The target is the sulfur carrier subunit of molybdopterin synthase from an Acidobacteriota bacterium. Every structure and outcome here is a computed prediction, and none comes from an assay.

Target sequence: MVTVRLFASLREAAGQADIELAWDSVASSRELFEELTRRFPALERFRPVTLVAVNEVCGNWQTPVSPGDRVAFFPPVSGGRV

Starting design: PSLAERIFQKYHRRFKRAVRRLLERGEADRDSLLYASVQERHEMGQELARRGIPEEIAAAVKRKAVRKFRAIREETLRNQ

Modelled complex:
């Protein structure tokens, strides 16, 4: 089980803040986000500006995600407007 | 204080202000506090890189910020 928290415009686009995934293998943050966009297509347009943190540590698209991890996806605060 | 320490203190103050705003709105739950923390720490990391702070020093500052901001979040949650 991986817990995903969406913030700001990502939360608005998906229509919910919390997503729990039955995620039984180690994967990258990119693969996790791709699964989210499959479920919530409106997230796709945010991909170029989306930031990730895993277990409160800022990461990138290659950061691994394991079962039990808490993942946050969020947009940049300022200067990141599109 | 060193440039790296000044950068840390800038974002430490910004984070404390963000926490205060959340408290004033009655929105200081665990997730909102986490979002504020990761946003400010991400911006801090970008500034450390932009200002040319050596990677080893920037990594130490980032680890300190994780620890210090977590302490603020946990204290905030305890006091509600």
């Amino acid at each position: 089980m991986v817990t995903v928290r969406l913030f700001a415009s990502l939360r608005e686009a998906a229509g919910q803040a919390d997503i729990e995934l039955a995620w039984d293998s180690v994967a990258s943050s990119r693969e996790l986000f791709e699964e989210l966009t499959r479920r919530f297509p409106a997230l796709e347009r945010f991909r170029p500006v989306t930031l990730v943190a895993v277990n409160e540590v800022c990461g990138n698209w290659q950061t691994p995600v394991s079962p039990g991890d808490r993942v946050a996806f969020f947009p940049p605060v300022s200067g990141g407007r599109v | 204080p060193s440039l790296a320490e000044r950068i840390f203190q800038k974002y430490h103050r910004r984070f404390k202000r963000a926490v205060r705003r959340l408290l004033e709105r009655g929105e200081a739950d665990r997730d909102s506090l986490l979002y504020a923390s990761v946003q400010e720490r991400h911006e801090m990391g970008q500034e450390l890189a932009r200002r040319g702070i050596p990677e080893e020093i920037a990594a130490a500052v980032k680890r300190k910020a994780v620890r210090k901001f977590r302490a603020i979040r946990e204290e905030t949650l305890r006091n509600q």

The starting design is a helical minibinder of 80 residues. It cannot be placed on the target with confidence, so it begins without any dependable contacts.

## Variant 1: L34E, Y35M, Q39K

Leu34, Tyr35 and Gln39 lie in the binder's second helix and have no established partners. This variant is flagged as probably looser than the starting design, which remains the working design. Its placement is also uncertain, so contacts offer no explanation.

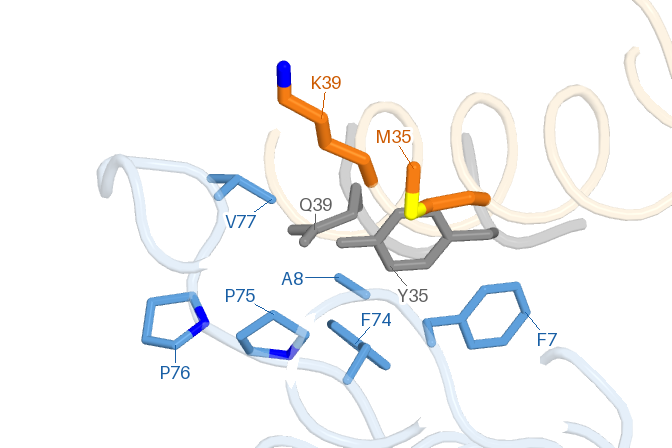
Y35M and Q39K near target Phe7, Phe74 and Pro75 to Val77, with old side chains in gray, new ones in orange and target residues in blue. Only one of the repeated predictions is pictured each time, with dashes for its possible hydrogen bonds; the text counts only contacts that most of the models share.

## Variant 2: R41H

Arg41, also in helix 2, has no known contact. With histidine here, interaction with the target is predicted to be strongly favoured. A credible pose appears, with His41 against target Cys58. A compact, mostly neutral ring plausibly suits this spot better than a long, charged arginine. R41H enters the working design.

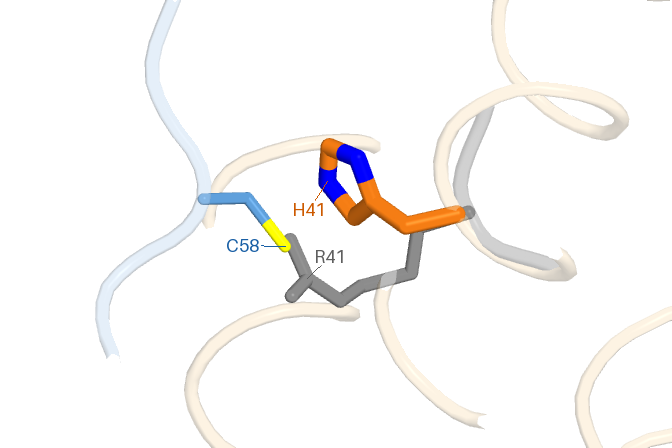
R41H beside target Cys58, with the old binder laid onto the new pose.

## Variant 3: Y35F, V66A, R73Q

Binder Tyr35 rests on target Phe7, Phe74, Pro75 and Val77 and hydrogen-bonds to the Pro75 backbone. In helix 3, Val66 grazes target Val57, while Arg73 forms a salt bridge and a backbone hydrogen bond with target Glu56. The modelled interaction benefits greatly, and all three substitutions are kept.

Phe35 lies on Phe74 and Val77, Ala66 settles against Cys58, and Gln73 only brushes Glu56. Binder Arg70 reaches Val57, though Val38 leaves Cys58. Better nonpolar fit may outweigh the lost polar bonds, but the credit cannot be divided.

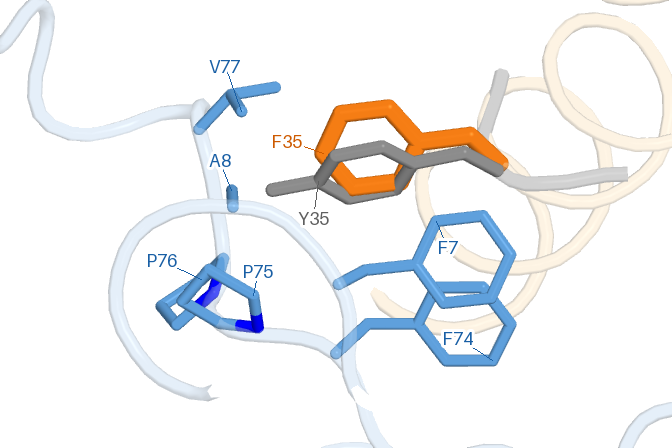
Y35F among target Phe7, Phe74 and Pro75 to Val77.

## Variant 4: H41V, Q73Y

Binder His41 sits on target Cys58, and Gln73 skims target Glu56. The variant is predicted to bind far less strongly than the working design and is set aside. Val41 still meets Cys58, and Tyr73 hydrogen-bonds to Glu56. However, binder Arg30 and Arg70 lose packing, and Gln39 loses its bond to the target's Pro75 backbone. Either substitution could be disturbing the wider fit.

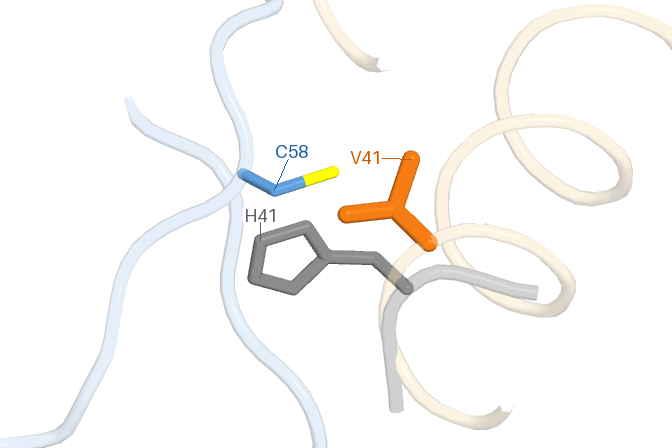
H41V next to target Cys58.

## Variant 5: L34K

Leu34, in helix 2, lies against target Glu56 and Phe74. L34K makes for a much worse predicted binder and is dropped. No reliable pose remains. Although lysine might seem a good partner for Glu56, the position probably needs a nonpolar side chain to cover Phe74.

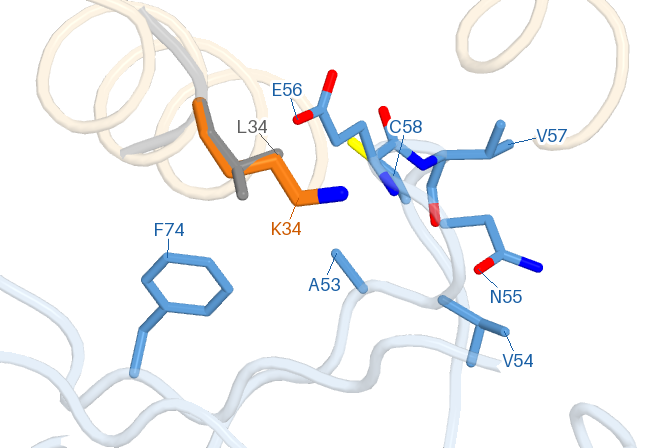
L34K near target Ala53 to Cys58 and Phe74, with the variant laid onto the earlier design's pose.

## Variant 6: A66Q

Binder Ala66 rests its methyl group on target Cys58. With glutamine, predicted affinity falls, so alanine stays. Gln66 touches Val57 and hydrogen-bonds to the Cys58 backbone, but binder Arg30, Asp31 and Gln39 all give up contacts. The longer side chain may nudge the binder out of its seat.

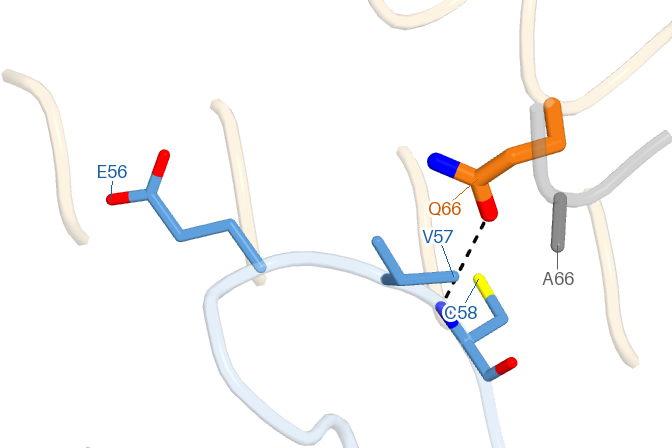
A66Q beside target Glu56, Val57 and Cys58.

## Variant 7: D31N, E43P

In helix 2, Asp31 lies against target Arg5 and Phe7 and forms a salt bridge with Arg5. Glu43 has no steady partner. The pair is flagged as probably looser than the working design and is not kept. Asn31 retains only Phe7, and Pro43 makes no lasting contact. The missing charge pair could be responsible, as could proline's tendency to disrupt a helix.

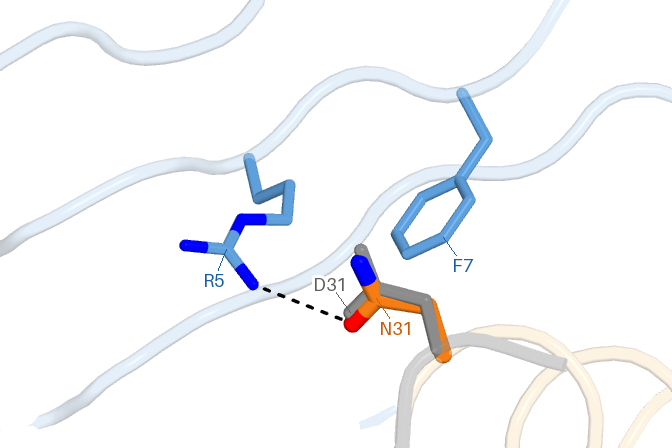
D31N facing target Arg5 and Phe7.

## Variant 8: D31N, H42L, A66S

Binder Asp31 meets target Arg5 and Phe7, His42 in helix 2 leans on target Leu51, and Ala66 touches Cys58. Interaction is predicted to be strongly disfavoured, and the working design stands. The variant has no dependable pose. Removing the charge that pairs with Arg5 may contribute, but the three effects cannot be separated.

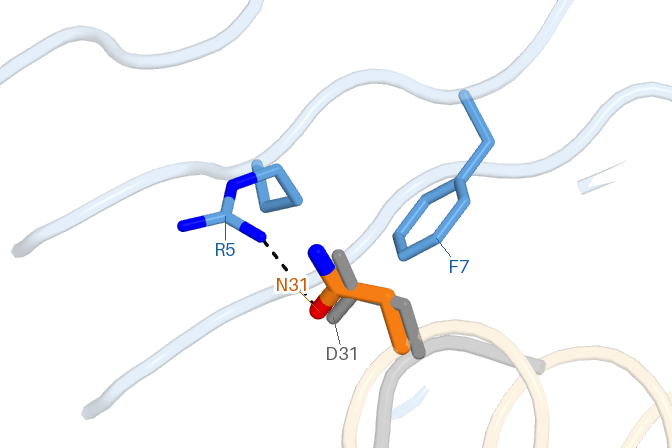
D31N with target Arg5 and Phe7.

## Variant 9: R70K

Arg70, in helix 3, lies across target Glu56 and Val57. The computed interaction is essentially unaffected by lysine, and arginine stays in the working design. Lys70 keeps that packing and adds a hydrogen bond to the target's Asn55 backbone, while binder Val38 regains Cys58. Both long, positive side chains seem to suit this acidic loop.

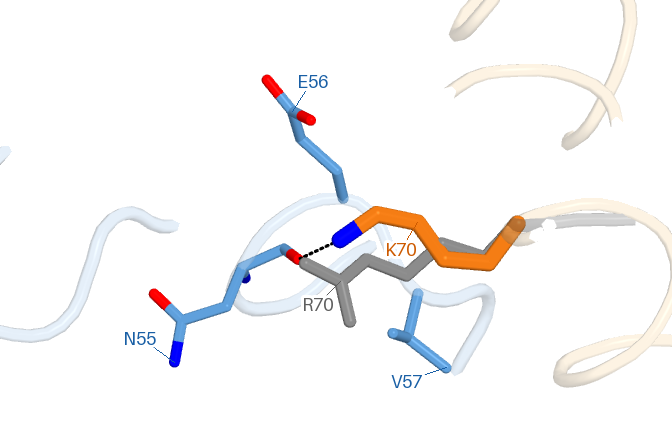
R70K alongside target Asn55, Glu56 and Val57.

## Variant 10: E43R, R70K

Binder Glu43 has no steady contact, and Arg70 rests on target Glu56 and Val57. This variant is predicted to bind more strongly, and it becomes the working design.

Lys70 again packs on the loop and bonds to the Asn55 backbone, now also forming a salt bridge with Glu56. Val38 returns to Cys58. Since R70K alone changes little, the gain appears to need E43R, perhaps in combination with it. Arg43 only grazes target Val77, which hardly explains its effect.

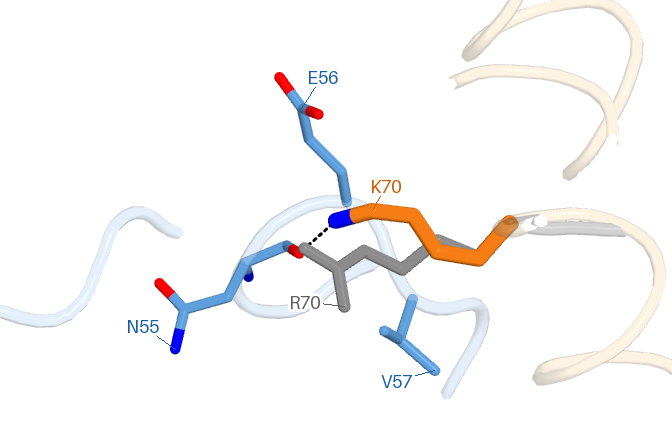
R70K against target Asn55, Glu56 and Val57.

## Variant 11: L34E

Binder Leu34 covers target Glu56 and Phe74. Glutamate makes for a far worse modelled binder, so leucine stays. The pose shifts: Glu34 pairs with target Arg5 and touches Phe7, but sits near the like charge of Glu56, and binder Arg30 loses its salt bridge to Glu56. With both charges faring badly at position 34, the loss of nonpolar cover on Phe74 is a likely common cause.

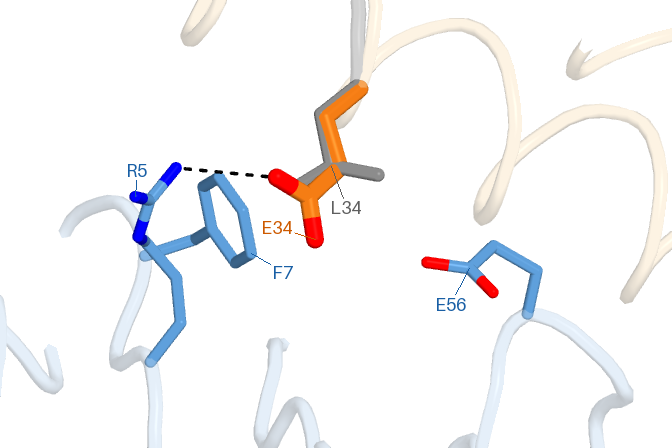
L34E among target Arg5, Phe7 and Glu56, with the old binder laid onto the new pose.

## Variant 12: Q39L, H42Y, M44L

Binder Gln39 lies on target Pro76 and Val77 and hydrogen-bonds to the backbone of Pro75 and Val77. His42 touches Leu51, and Met44, further along helix 2, has no steady partner. Predicted affinity falls, and the variant is set aside.

Leu39 keeps the packing, but its side chain cannot hydrogen-bond. Tyr42 still meets Leu51, Leu44 stays free, and binder Ala66 leaves Cys58. The lost backbone bonds are a plausible cause, though not an isolated one.

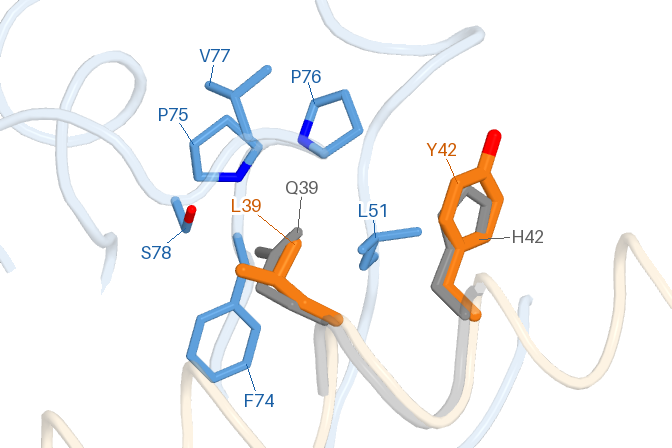
Q39L and H42Y near target Leu51 and Phe74 to Ser78.

## Variant 13: F35W, H41M, K64E

Binder Phe35 now sits on target Phe7, Phe74 and Val77, and His41 on Cys58. Lys64, in helix 3, makes no steady contact. The variant is flagged as probably much looser and is not carried forward.

Trp35 extends to target Pro75, Gly80 and Val82, Met41 keeps Cys58, and Glu64 stays free. Meanwhile binder Gln39 loses Pro75 and Pro76, and Ala66 loses Cys58. The larger ring may crowd Gln39, although the other substitutions could also matter.

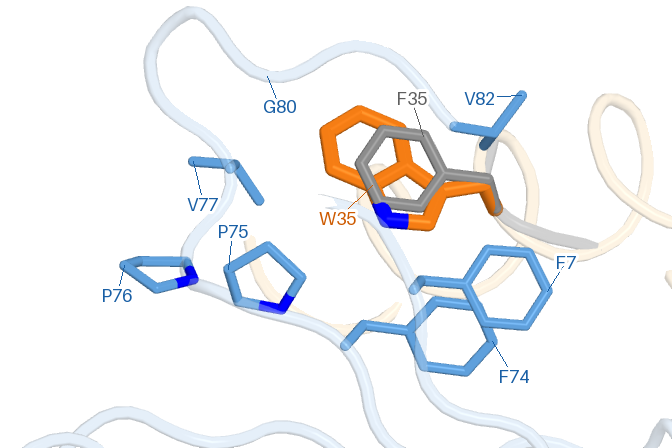
F35W among target Phe7, Phe74 to Val77, Gly80 and Val82.

## Variant 14: V38I

Val38, in helix 2, nestles among target Leu51, Cys58 and Phe74. Interaction is predicted to be disfavoured with isoleucine, so valine stays. Ile38 has the same partners, leaving the result unexplained by contacts. The space may simply be too snug for an extra carbon.

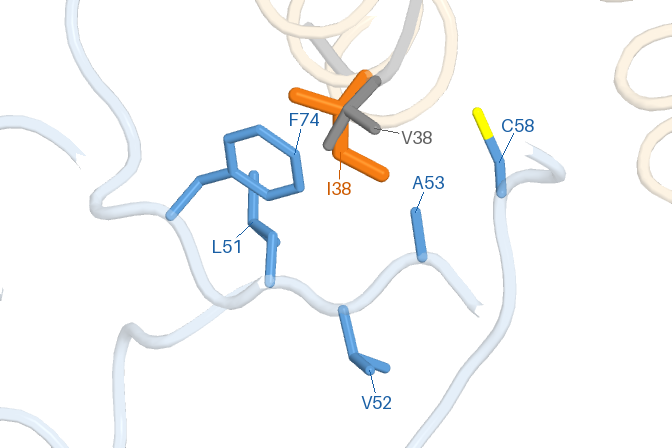
V38I beside target Leu51 to Ala53, Cys58 and Phe74.

## Variant 15: A66Q, T76V

Binder Ala66 touches target Cys58, while Thr76, late in helix 3, has no steady partner. The modelled interaction suffers heavily, and neither substitution is kept. Gln66 again reaches Val57 and the Cys58 backbone, and Val76 stays free. Binder Lys70 loses its packing on Glu56 and Val57, and Gln39 its bond to Val77. This fits crowding at position 66, though T76V may add to the cost.

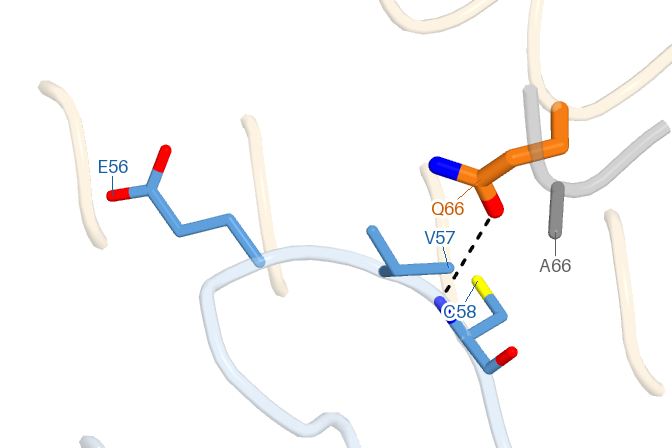
A66Q next to target Glu56, Val57 and Cys58.

## Variant 16: Q39Y, A66S, K70R

Binder Gln39 grips the target's Pro75 to Val77 loop, Ala66 meets Cys58, and Lys70 engages Asn55 to Val57. The variant is predicted to bind far less strongly, and the working design is unchanged.

Tyr39 spreads over target Pro76 to Ser78 without the backbone bonds, and Ser66 merely brushes Val57. Arg70 keeps the Glu56 salt bridge but loses Asn55 and Val57. Since arginine and lysine were about equal earlier, positions 39 and 66 are the likelier causes.

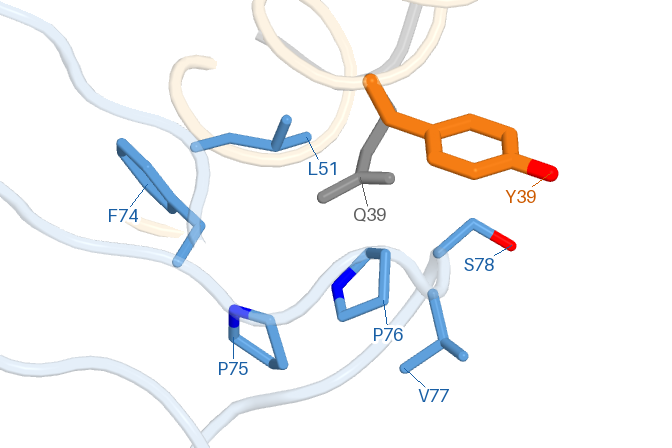
Q39Y near target Leu51 and Phe74 to Ser78.

## The final design

The best design overall is variant 10, carrying Y35F, R41H, E43R, V66A, R70K and R73Q. It has a confidently modelled interface and is predicted to bind far better than the start.

Final sequence: PSLAERIFQKYHRRFKRAVRRLLERGEADRDSLLFASVQEHHRMGQELARRGIPEEIAAAVKRKAARKFKAIQEETLRNQ

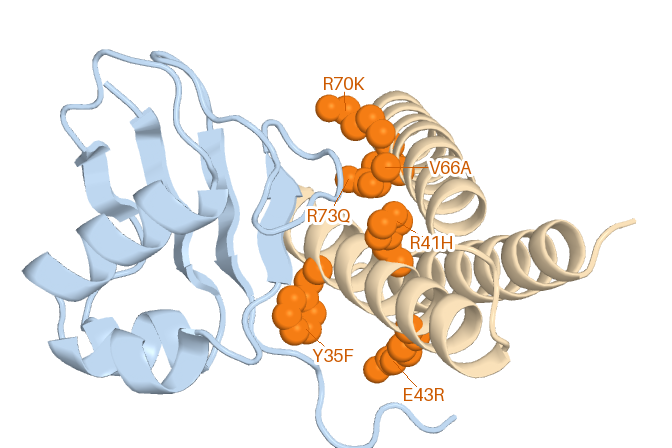
The whole final complex, with the target in pale blue, the binder in pale orange and side chains that differ from the start as orange spheres.

## What this target wants

The predictions favour a closely fitted nonpolar centre. Binder Leu34, Phe35 and Val38 together cover the target's strand residues Phe7, Leu51 and Phe74. His42 adds to Leu51, while compact His41 and small Ala66 meet Cys58.

Around this centre, the models favour matched polar groups: acidic Asp31 for target Arg5, basic Arg30 and Lys70 (or arginine) for target Glu56, and the Gln39 amide for the backbone of Pro75 and Val77. Arg43 appears helpful alongside Lys70, for unclear reasons. Binder Glu74 remains near the like charge of Glu56, and changing it is untested.

The clearest things to avoid are either charge at position 34, arginine at 41 and extra bulk at 38 or 66. Replacing Asp31 or Gln39, or putting tryptophan at 35, also looks unfavourable, though only in combined substitutions. A new contact is no guarantee of better predicted binding when established ones are lost elsewhere.